The target was a hydrolase from Lysinibacillus.

Target sequence: MSVNRNPAARKKCSSCHSRVSNVSESNRCKGCACDQLRDLKVNSRVNIFLKSGREFNNVRFLSLNNEDCCAYFLDGSRTLVVNCKDIEAILLPV

Starting minibinder sequence: QAKIYSGAKTLFFYAAKNKKQLKKKLSKKDYDRFIFLLYYLRNNKDDEEAAEKAIDEILEILEKI

Modelled complex:
């Protein structure tokens, strides 16, 4: 069992009823996935499910740029860069 | 849309952008090791196995912040 405790971080997706924010003037990376990534620890292993249907499994989170919403993940020796607004779901395997 | 780039270039950019935070949050030993691994990665990026191992260790250091 992981000793990290509190891995059951409350995903705020259930309170994301303001998701129609893409009419927002600031367009500041609003969305459940973007919110989850802001709280995610560097090197966390995640599965990323894009709205397009693409999947990326067991990638390592590096950072989220809140200015352009680009999220950076390491997949082996390569970097996956994806706009966090394009992420449908994030799965934390363990 | 998702794009795939070199891990080495991304980590160098990350290190430059976050230098103050990294120096503040990492011990001197961890920061020096992190910098060493970045240059090792750049010099060995065509060796996939060496690159993956270097990136793994870099990420282990970074998770301390």
């Amino acid at each position: 069992m992981s000793v990290n405790r509190n891995p059951a971080a409350r995903k705020k997706c259930s309170s994301c009823h303001s998701r129609v924010s893409n009419v927002s003037e600031s367009n500041r990376c609003k969305g459940c996935a973007c919110d989850q990534l802001r709280d995610l620890k560097v090197n966390s292993r995640v599965n990323i499910f894009l709205k397009s249907g693409r999947e990326f499994n067991n990638v390592r989170f590096l950072s989220l740029n809140n200015e352009d919403c680009c999220a950076y993940f390491l997949d082996g020796s390569r970097t996956l860069v994806v706009n966090c607004k394009d992420i449908e779901a994030i799965l934390l395997p363990v | 849309q998702a794009k795939i780039y070199s891990g080495a270039k991304t980590l160098f950019f990350y290190a430059a952008k976050n230098k103050k935070q990294l120096k503040k949050k990492l011990s001197k030993k961890d920061y020096d090791r992190f910098i060493f691994l970045l240059y090792y990665l750049r010099n060995n990026k065509d060796d996939e196995e060496a690159a993956e191992k270097a990136i793994d260790e870099i990420l282990e250091i970074l998770e301390k912040i």

All structures and effects on binding described here were computed rather than measured, and they may be mistaken.

The first design put tyrosine in place of the binder's Lys17 and aspartate in place of its Glu63, and computed binding went down sharply. Lys17, in the first helix, had only grazed the target's Asn65, whereas Glu63, in the third helix, had rested against the target's Asn43 and formed a hydrogen bond with it. The variant could not be placed reliably on the target. Aspartate may have been too short to reach its partner, but the two substitutions could not be judged separately, and the starting design remained the parent sequence.

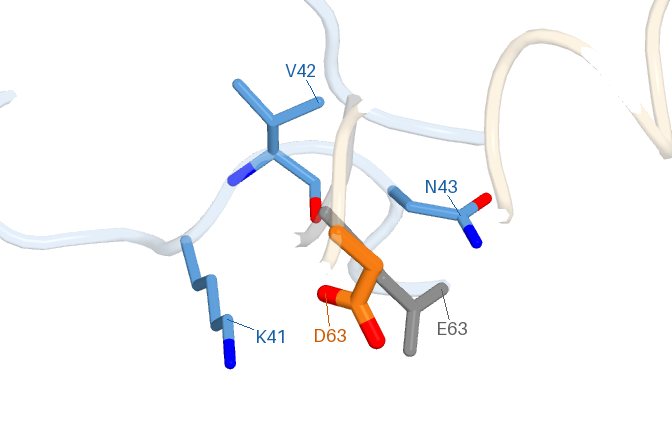
Aspartate in place of binder Glu63 near target Lys41, Val42 and Asn43, with the old side chain gray, the new one orange and the target's residues blue. In every panel, a dashed line is a polar contact in that particular model; the text goes by what most predictions agree on, which may be fewer bonds.

Tryptophan in place of Tyr14, in the binder's first helix, brought a large predicted loss. The tyrosine had lain against Leu62 and Ser63 on a strand of the target, and with tryptophan no dependable arrangement of the complex emerged. Since both residues are aromatic, the result suggested that ring size or the tyrosine hydroxyl mattered here.

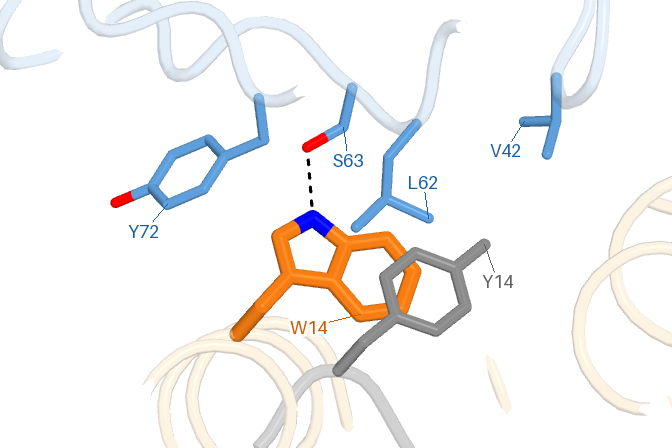
Tryptophan in place of binder Tyr14, with target Val42, Leu62, Ser63 and Tyr72.

A design with glutamate in place of the binder's Ile55 was predicted to destabilize the complex severely. From the third helix, the isoleucine had packed against the target's Leu74 and Ser77, while the position of the variant was uncertain. A carboxylate is costly to strip of water and probably made a poor neighbor for the leucine.

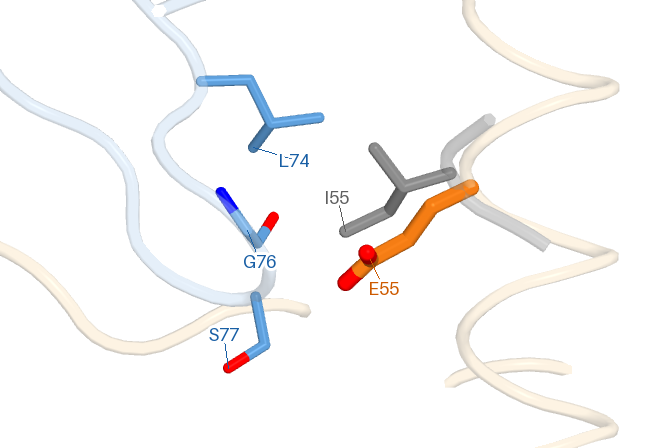
Glutamate in place of binder Ile55, with target Leu74, Gly76 and Ser77.

Leucine in place of Gln1, together with tyrosine in place of Ile55, was predicted to impair binding greatly. At the binder's amino terminus, Gln1 had made a hydrogen bond to the target's Asp86 through its backbone, which in principle does not require a particular side chain. The variant had no well-defined placement. A tyrosine ring may have been too bulky for the space beside the target's Leu74 and Ser77, although the leucine could also have contributed.

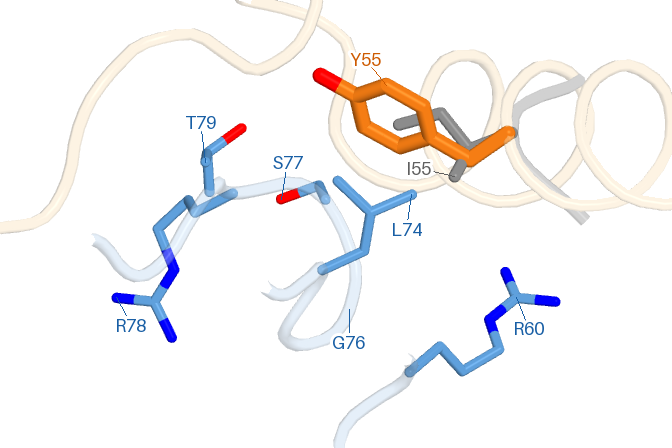
Tyrosine in place of binder Ile55, with target Arg60, Leu74 and Gly76 to Thr79.

With glutamine in place of Ala51 and asparagine in place of Leu62, both in the binder's third helix, computed binding fell steeply. The alanine had just brushed the target's Ser77, and the leucine had made only marginal contact with the target's Val42 and Leu62. How the variant would sit was unresolved. Such light contacts hardly explained the loss, though polar amides in place of nonpolar side chains might have disturbed the binder's own packing.

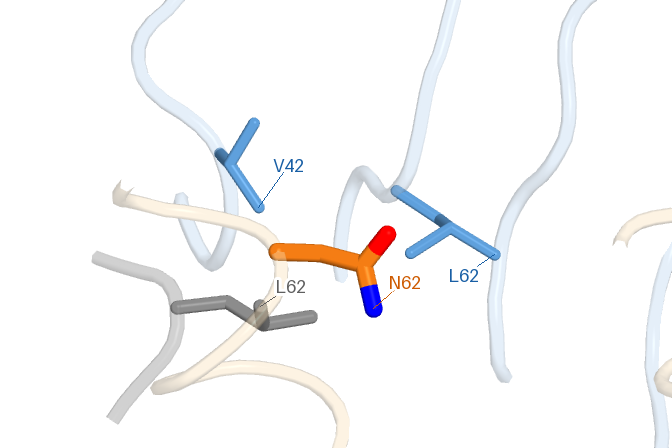
Asparagine in place of binder Leu62, with target Val42 and Leu62.

The next design carried glutamine in place of the binder's Glu52 and aspartate in place of its Glu63, and it gave a large predicted loss. Glu52, in the third helix, had lain against the target loop formed by Gly76 and Ser77, and Glu63 had bonded to the target's Asn43. No trustworthy model of the complex was obtained. Aspartate at position 63 had now appeared in two designs with heavy predicted losses, which cast suspicion on it without isolating its effect.

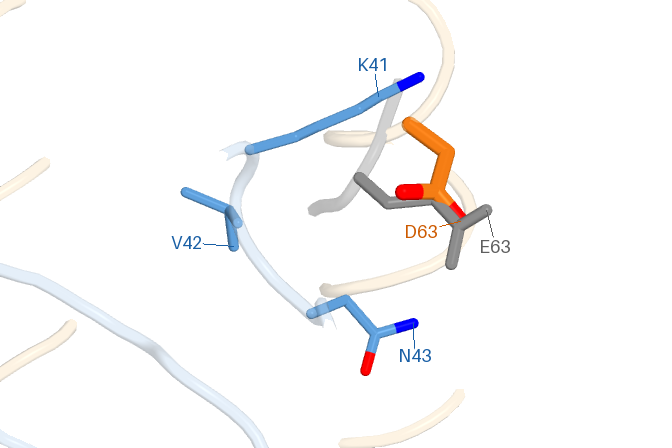
Aspartate in place of binder Glu63, with target Lys41, Val42 and Asn43.

Valine in place of the binder's Leu62 was predicted to destabilize the complex strongly. Whereas the leucine had only skimmed the target's Val42 and Leu62, the valine packed against Val42, so the contacts did not account for the result. One possibility was that valine, which branches close to the backbone and is less suited to helices, supported the third helix less well.

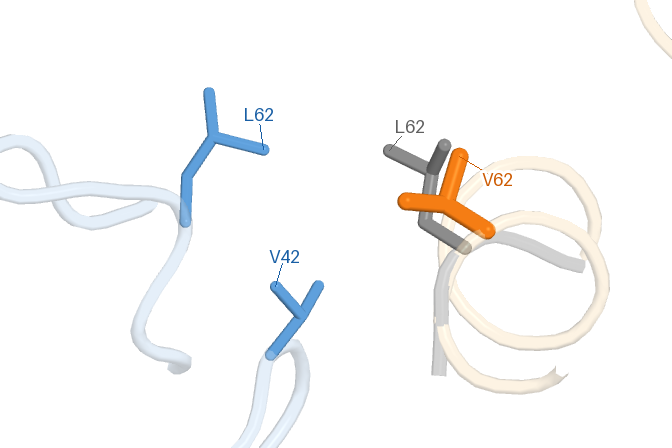
Valine in place of binder Leu62, with target Val42 and Leu62.

Computed binding dropped far below that of the parent sequence with glutamine in place of the binder's Glu63. The glutamate had both touched and hydrogen-bonded to the target's Asn43, but the variant could not be located with any certainty. Glutamine has nearly the same length and can also form hydrogen bonds, so the negative charge, or the carboxylate's particular way of accepting such bonds, appeared to matter.

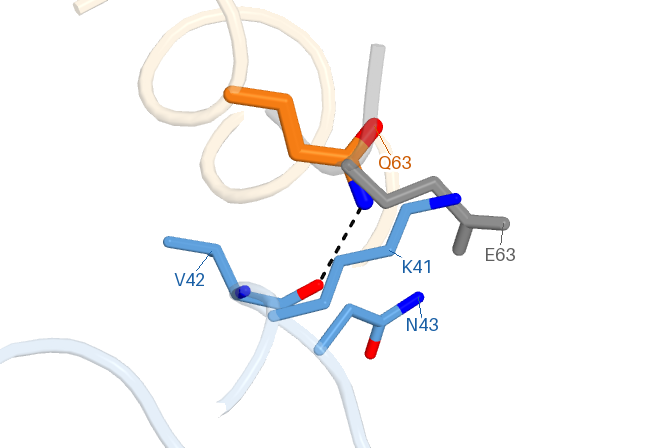
Glutamine in place of binder Glu63, with target Lys41, Val42 and Asn43.

Arginine in place of the binder's Lys17, combined with methionine in place of its Leu62, was predicted to impair binding severely. Both original residues had been at the fringe of the interface, the lysine near the target's Asn65 and the leucine near the target's Val42 and Leu62. The substitutions preserved positive charge and nonpolar character respectively, yet the binding mode became uncertain. The old contacts offered no clear reason.

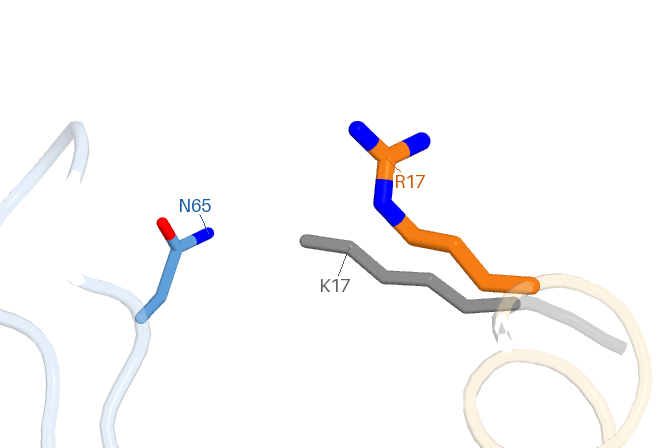
Arginine in place of binder Lys17 near target Asn65, with the variant superimposed on the earlier design's pose.

A large predicted loss followed from phenylalanine in place of the binder's Ala2 and glutamine in place of its Ile55. Ala2, in the loop before the binder's strand, had packed against the target's Phe56, and the variant had no reliable position on the target. The new ring could have crowded that site. Equally, glutamine placed a polar group beside the target's Leu74, as glutamate had done, and either substitution might have been responsible.

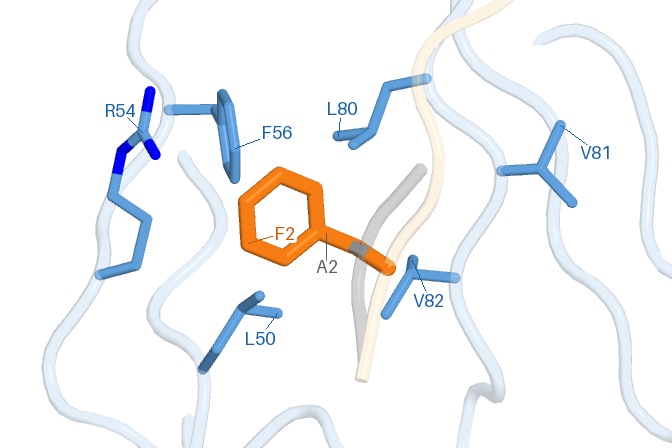
Phenylalanine in place of binder Ala2, with target Leu50, Arg54, Phe56, Leu80, Val81 and Val82.

When aspartate stood in place of the binder's Glu52, computed binding went down by a wide margin. The contact with the target's Gly76 and Ser77 gave way to an ill-defined complex. Because the charge was retained, the shorter reach of aspartate or its weaker tendency to form a helix was the likelier cause. None of the substitutions so far had been carried forward.

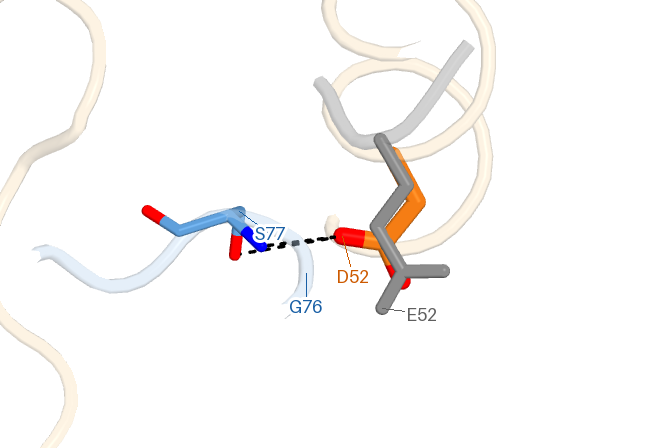
Aspartate in place of binder Glu52, with target Gly76 and Ser77.

Aspartate in place of both the binder's Asn43 and its Glu60 gave a predicted gain. Position 43, in the second helix, had no lasting contact with the target before or after. In the third helix, Glu60 had scarcely reached the target's Asn43, whereas Asp60 formed a hydrogen bond with it. The shorter side chain may have held its carboxylate at a better distance from the amide, although neither substitution was tested alone. Both were kept, and this design became the parent sequence.

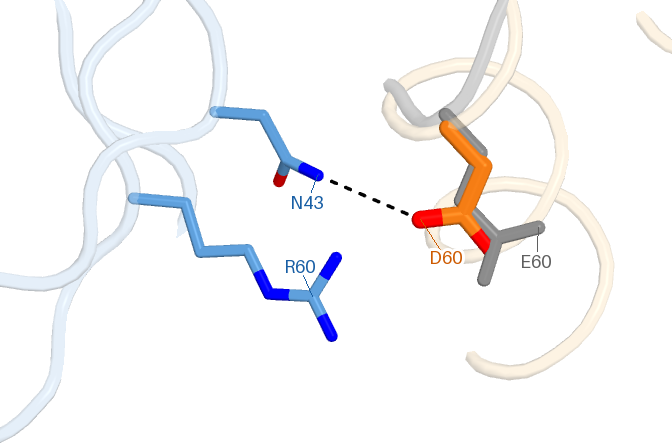
Aspartate in place of binder Glu60, with target Asn43 and Arg60.

Tyrosine in place of Ile4, on the binder's strand, was predicted to stabilize the complex. The isoleucine had packed only against the target's Arg78. The tyrosine kept that contact, extended to the target's Phe56, Asp75, Thr79 and Leu80, and made a hydrogen bond to Asp75. A broad ring with a polar tip seemed well matched to this mixed nonpolar and charged surface. The predicted gain came even though the binder's Ser6 lost its backbone hydrogen bond to the target's Thr79 and the binder's Leu11 lost contact with the target's Leu74. Tyr4 joined the two aspartates in the parent sequence.

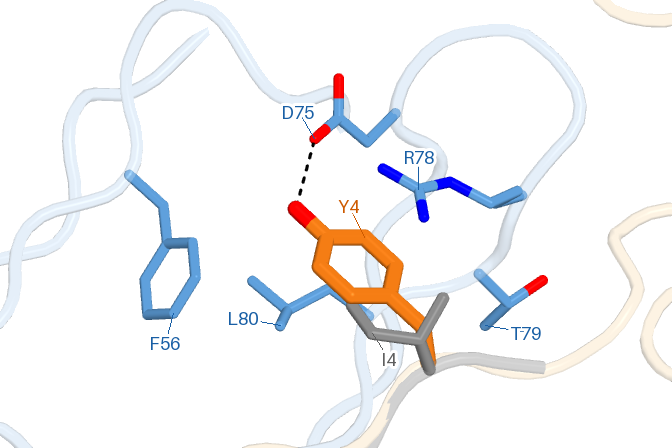
Tyrosine in place of binder Ile4, with target Phe56, Asp75, Arg78, Thr79 and Leu80.

A design with tyrosine in place of the binder's Leu11 and glycine in place of its Asp56 showed a large predicted loss. Leu11, in the first helix, had rested on the target's Leu62, and Asp56, in the third, had formed a salt bridge with the target's Arg60. The variant could not be docked with confidence. Glycine cannot form that bridge and tends to loosen helices, while tyrosine may have overfilled the leucine's site, so the loss could not be assigned to either.

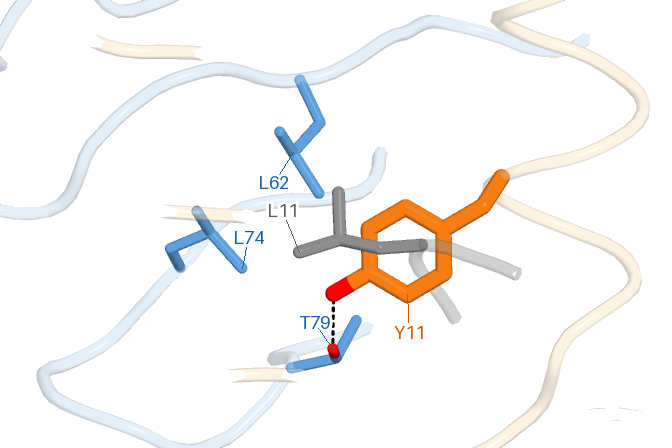
Tyrosine in place of binder Leu11, with target Leu62, Leu74 and Thr79.

Glycine in place of Ser6, at the end of the binder's strand, was predicted to impair binding greatly. Serine and glycine alike made only glancing contact with the target's Ser77 and Thr79, leaving the result unexplained by the interface. Added flexibility at the junction between the strand and the first helix was a possible cause.

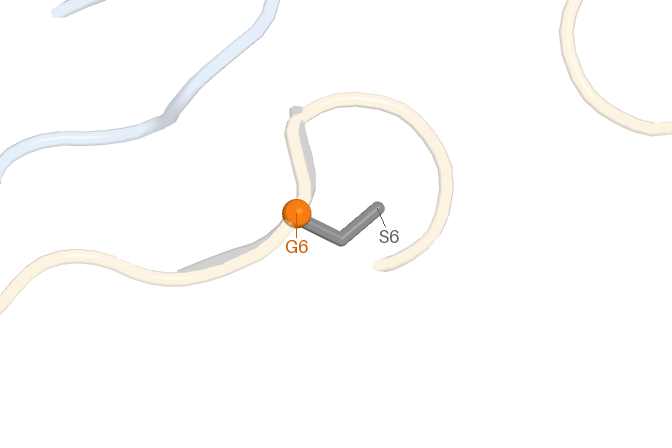
Glycine in place of binder Ser6, with no target residue close enough to be drawn.

With proline in place of Lys3, in the binder's strand, computed binding went down heavily. The backbone hydrogen bond from this position to the target's Val81 persisted, and the binder's Ser6 even regained its bond to the target's Thr79. The contacts therefore did not explain the loss. Proline lacks an amide hydrogen and restricts the backbone, which may have made it a poor fit for a strand paired with the target.

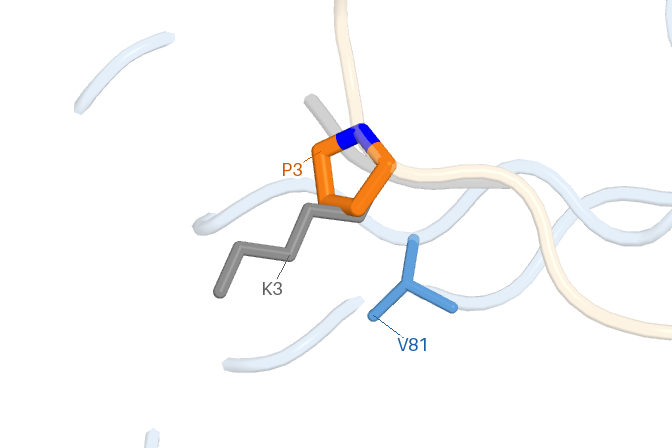
Proline in place of binder Lys3, with target Val81.

Proline in place of the binder's Lys3, this time with valine in place of its Ile55, was predicted to destabilize the complex, though less than proline alone. Valine preserved the packing against the target's Leu74 and Ser77, as might be expected of a similar nonpolar side chain, but Pro3 no longer held any steady contact. The binder's Ala2 came away from the target's Phe56, its Tyr4 from Thr79, and its Glu48 lost a hydrogen bond to Ser77, while its Ser6 again bonded to Thr79. These changes did not reveal why the pair fared better than proline alone, and the parent sequence was retained.

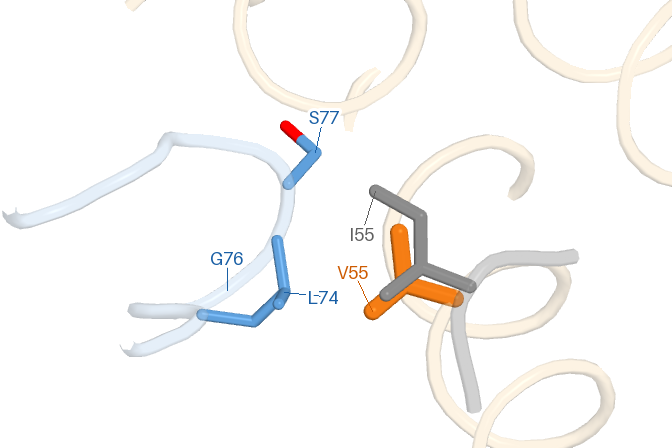
Valine in place of binder Ile55, with target Leu74, Gly76 and Ser77.

Alanine in place of the binder's Gly7 and methionine in place of its Leu59 left computed binding essentially unchanged. Ala7, in the first helix, kept the backbone hydrogen bond to the target's Ser77 and also packed against it. Met59, in the third, retained the leucine's contacts with the target's Asn43, Arg60 and Leu74 and reached its Leu62 as well. The binder shifted, however, bringing its Lys3 and Tyr4 against the target's Ser77 and restoring the bond from its Ser6 to Thr79. Its Ala2 and Tyr4 left the target's Phe56, and its Lys3 lost the backbone bond to Val81. The new and lost contacts apparently offset each other, and neither substitution was carried forward.

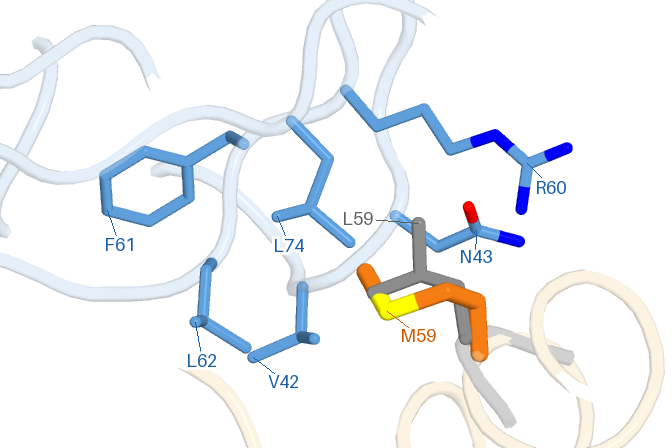
Methionine in place of binder Leu59, with target Val42, Asn43, Arg60, Phe61, Leu62 and Leu74.

Histidine in place of the binder's Glu63 resulted in a predicted loss. In the parent sequence, the glutamate lay against the target's Lys41 and Asn43 and hydrogen-bonded to Asn43. Histidine gave up Asn43, keeping the contact with Lys41, bonding to it through the binder's backbone and also bonding to the backbone of the target's Val42. Elsewhere, the binder's Leu62 settled against Val42 and its Tyr4 lost contact with the target's Thr79. As the glutamine variant had suggested, a carboxylate seemed better suited here, perhaps helped by the nearby positive charge of Lys41. The substitution was not kept.

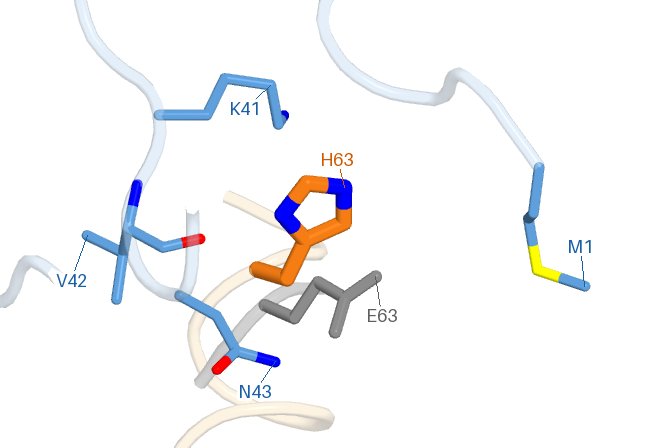
Histidine in place of binder Glu63, with target Met1, Lys41, Val42 and Asn43.

The best design overall carried tyrosine in place of Ile4, aspartate in place of Asn43 and aspartate in place of Glu60. It showed a large predicted gain over the starting design, and its interface was modelled with confidence.

Final minibinder sequence: QAKYYSGAKTLFFYAAKNKKQLKKKLSKKDYDRFIFLLYYLRDNKDDEEAAEKAIDEILDILEKI

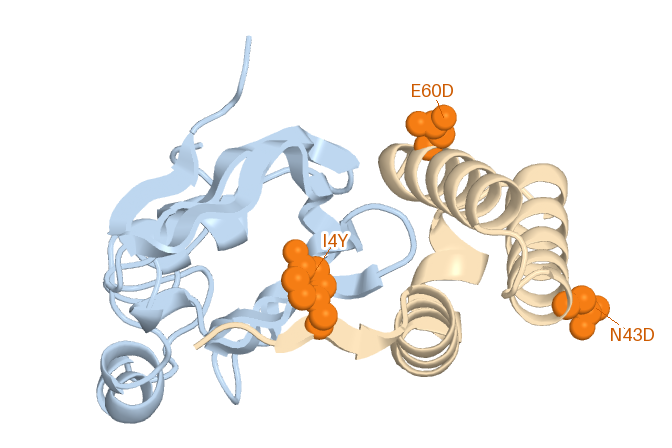
The whole final complex, with the target pale blue, the binder pale orange and the side chains that differ from the start shown as orange spheres.

Taken together, the predictions favored a binder whose short strand paired with the target's, through backbone hydrogen bonds from Lys3 to the target's Val81 and from Tyr5 to its Thr79, followed by one from Gly7 to its Ser77. At binder position 4 they favored tyrosine, which could cover the target's Phe56, Arg78 and Leu80 while bonding to Asp75. Proline at position 3 and glycine at position 6 were disfavored.

Along the helices, the favored design laid Leu11 and Tyr14 on the target's Leu62, and Ile55 and Leu59 on its Leu74. Position 55 appeared to need a compact nonpolar side chain, and position 14 preferred tyrosine to tryptophan. Acidic binder residues surrounded this patch, with Glu48 and Glu52 at the target's Ser77 loop, Asp56 bridging to its Arg60, and Asp60 and Glu63 bonding to its Asn43. Their exact form seemed to matter, since glutamate was preferred at positions 52 and 63, while aspartate at position 60 was part of a favorable pair. The predictions argued against shortening Glu52, neutralizing Glu63 or putting a charge at position 55, and against assuming that a residue with little target contact, such as the binder's Ser6 or Leu62, was free to change.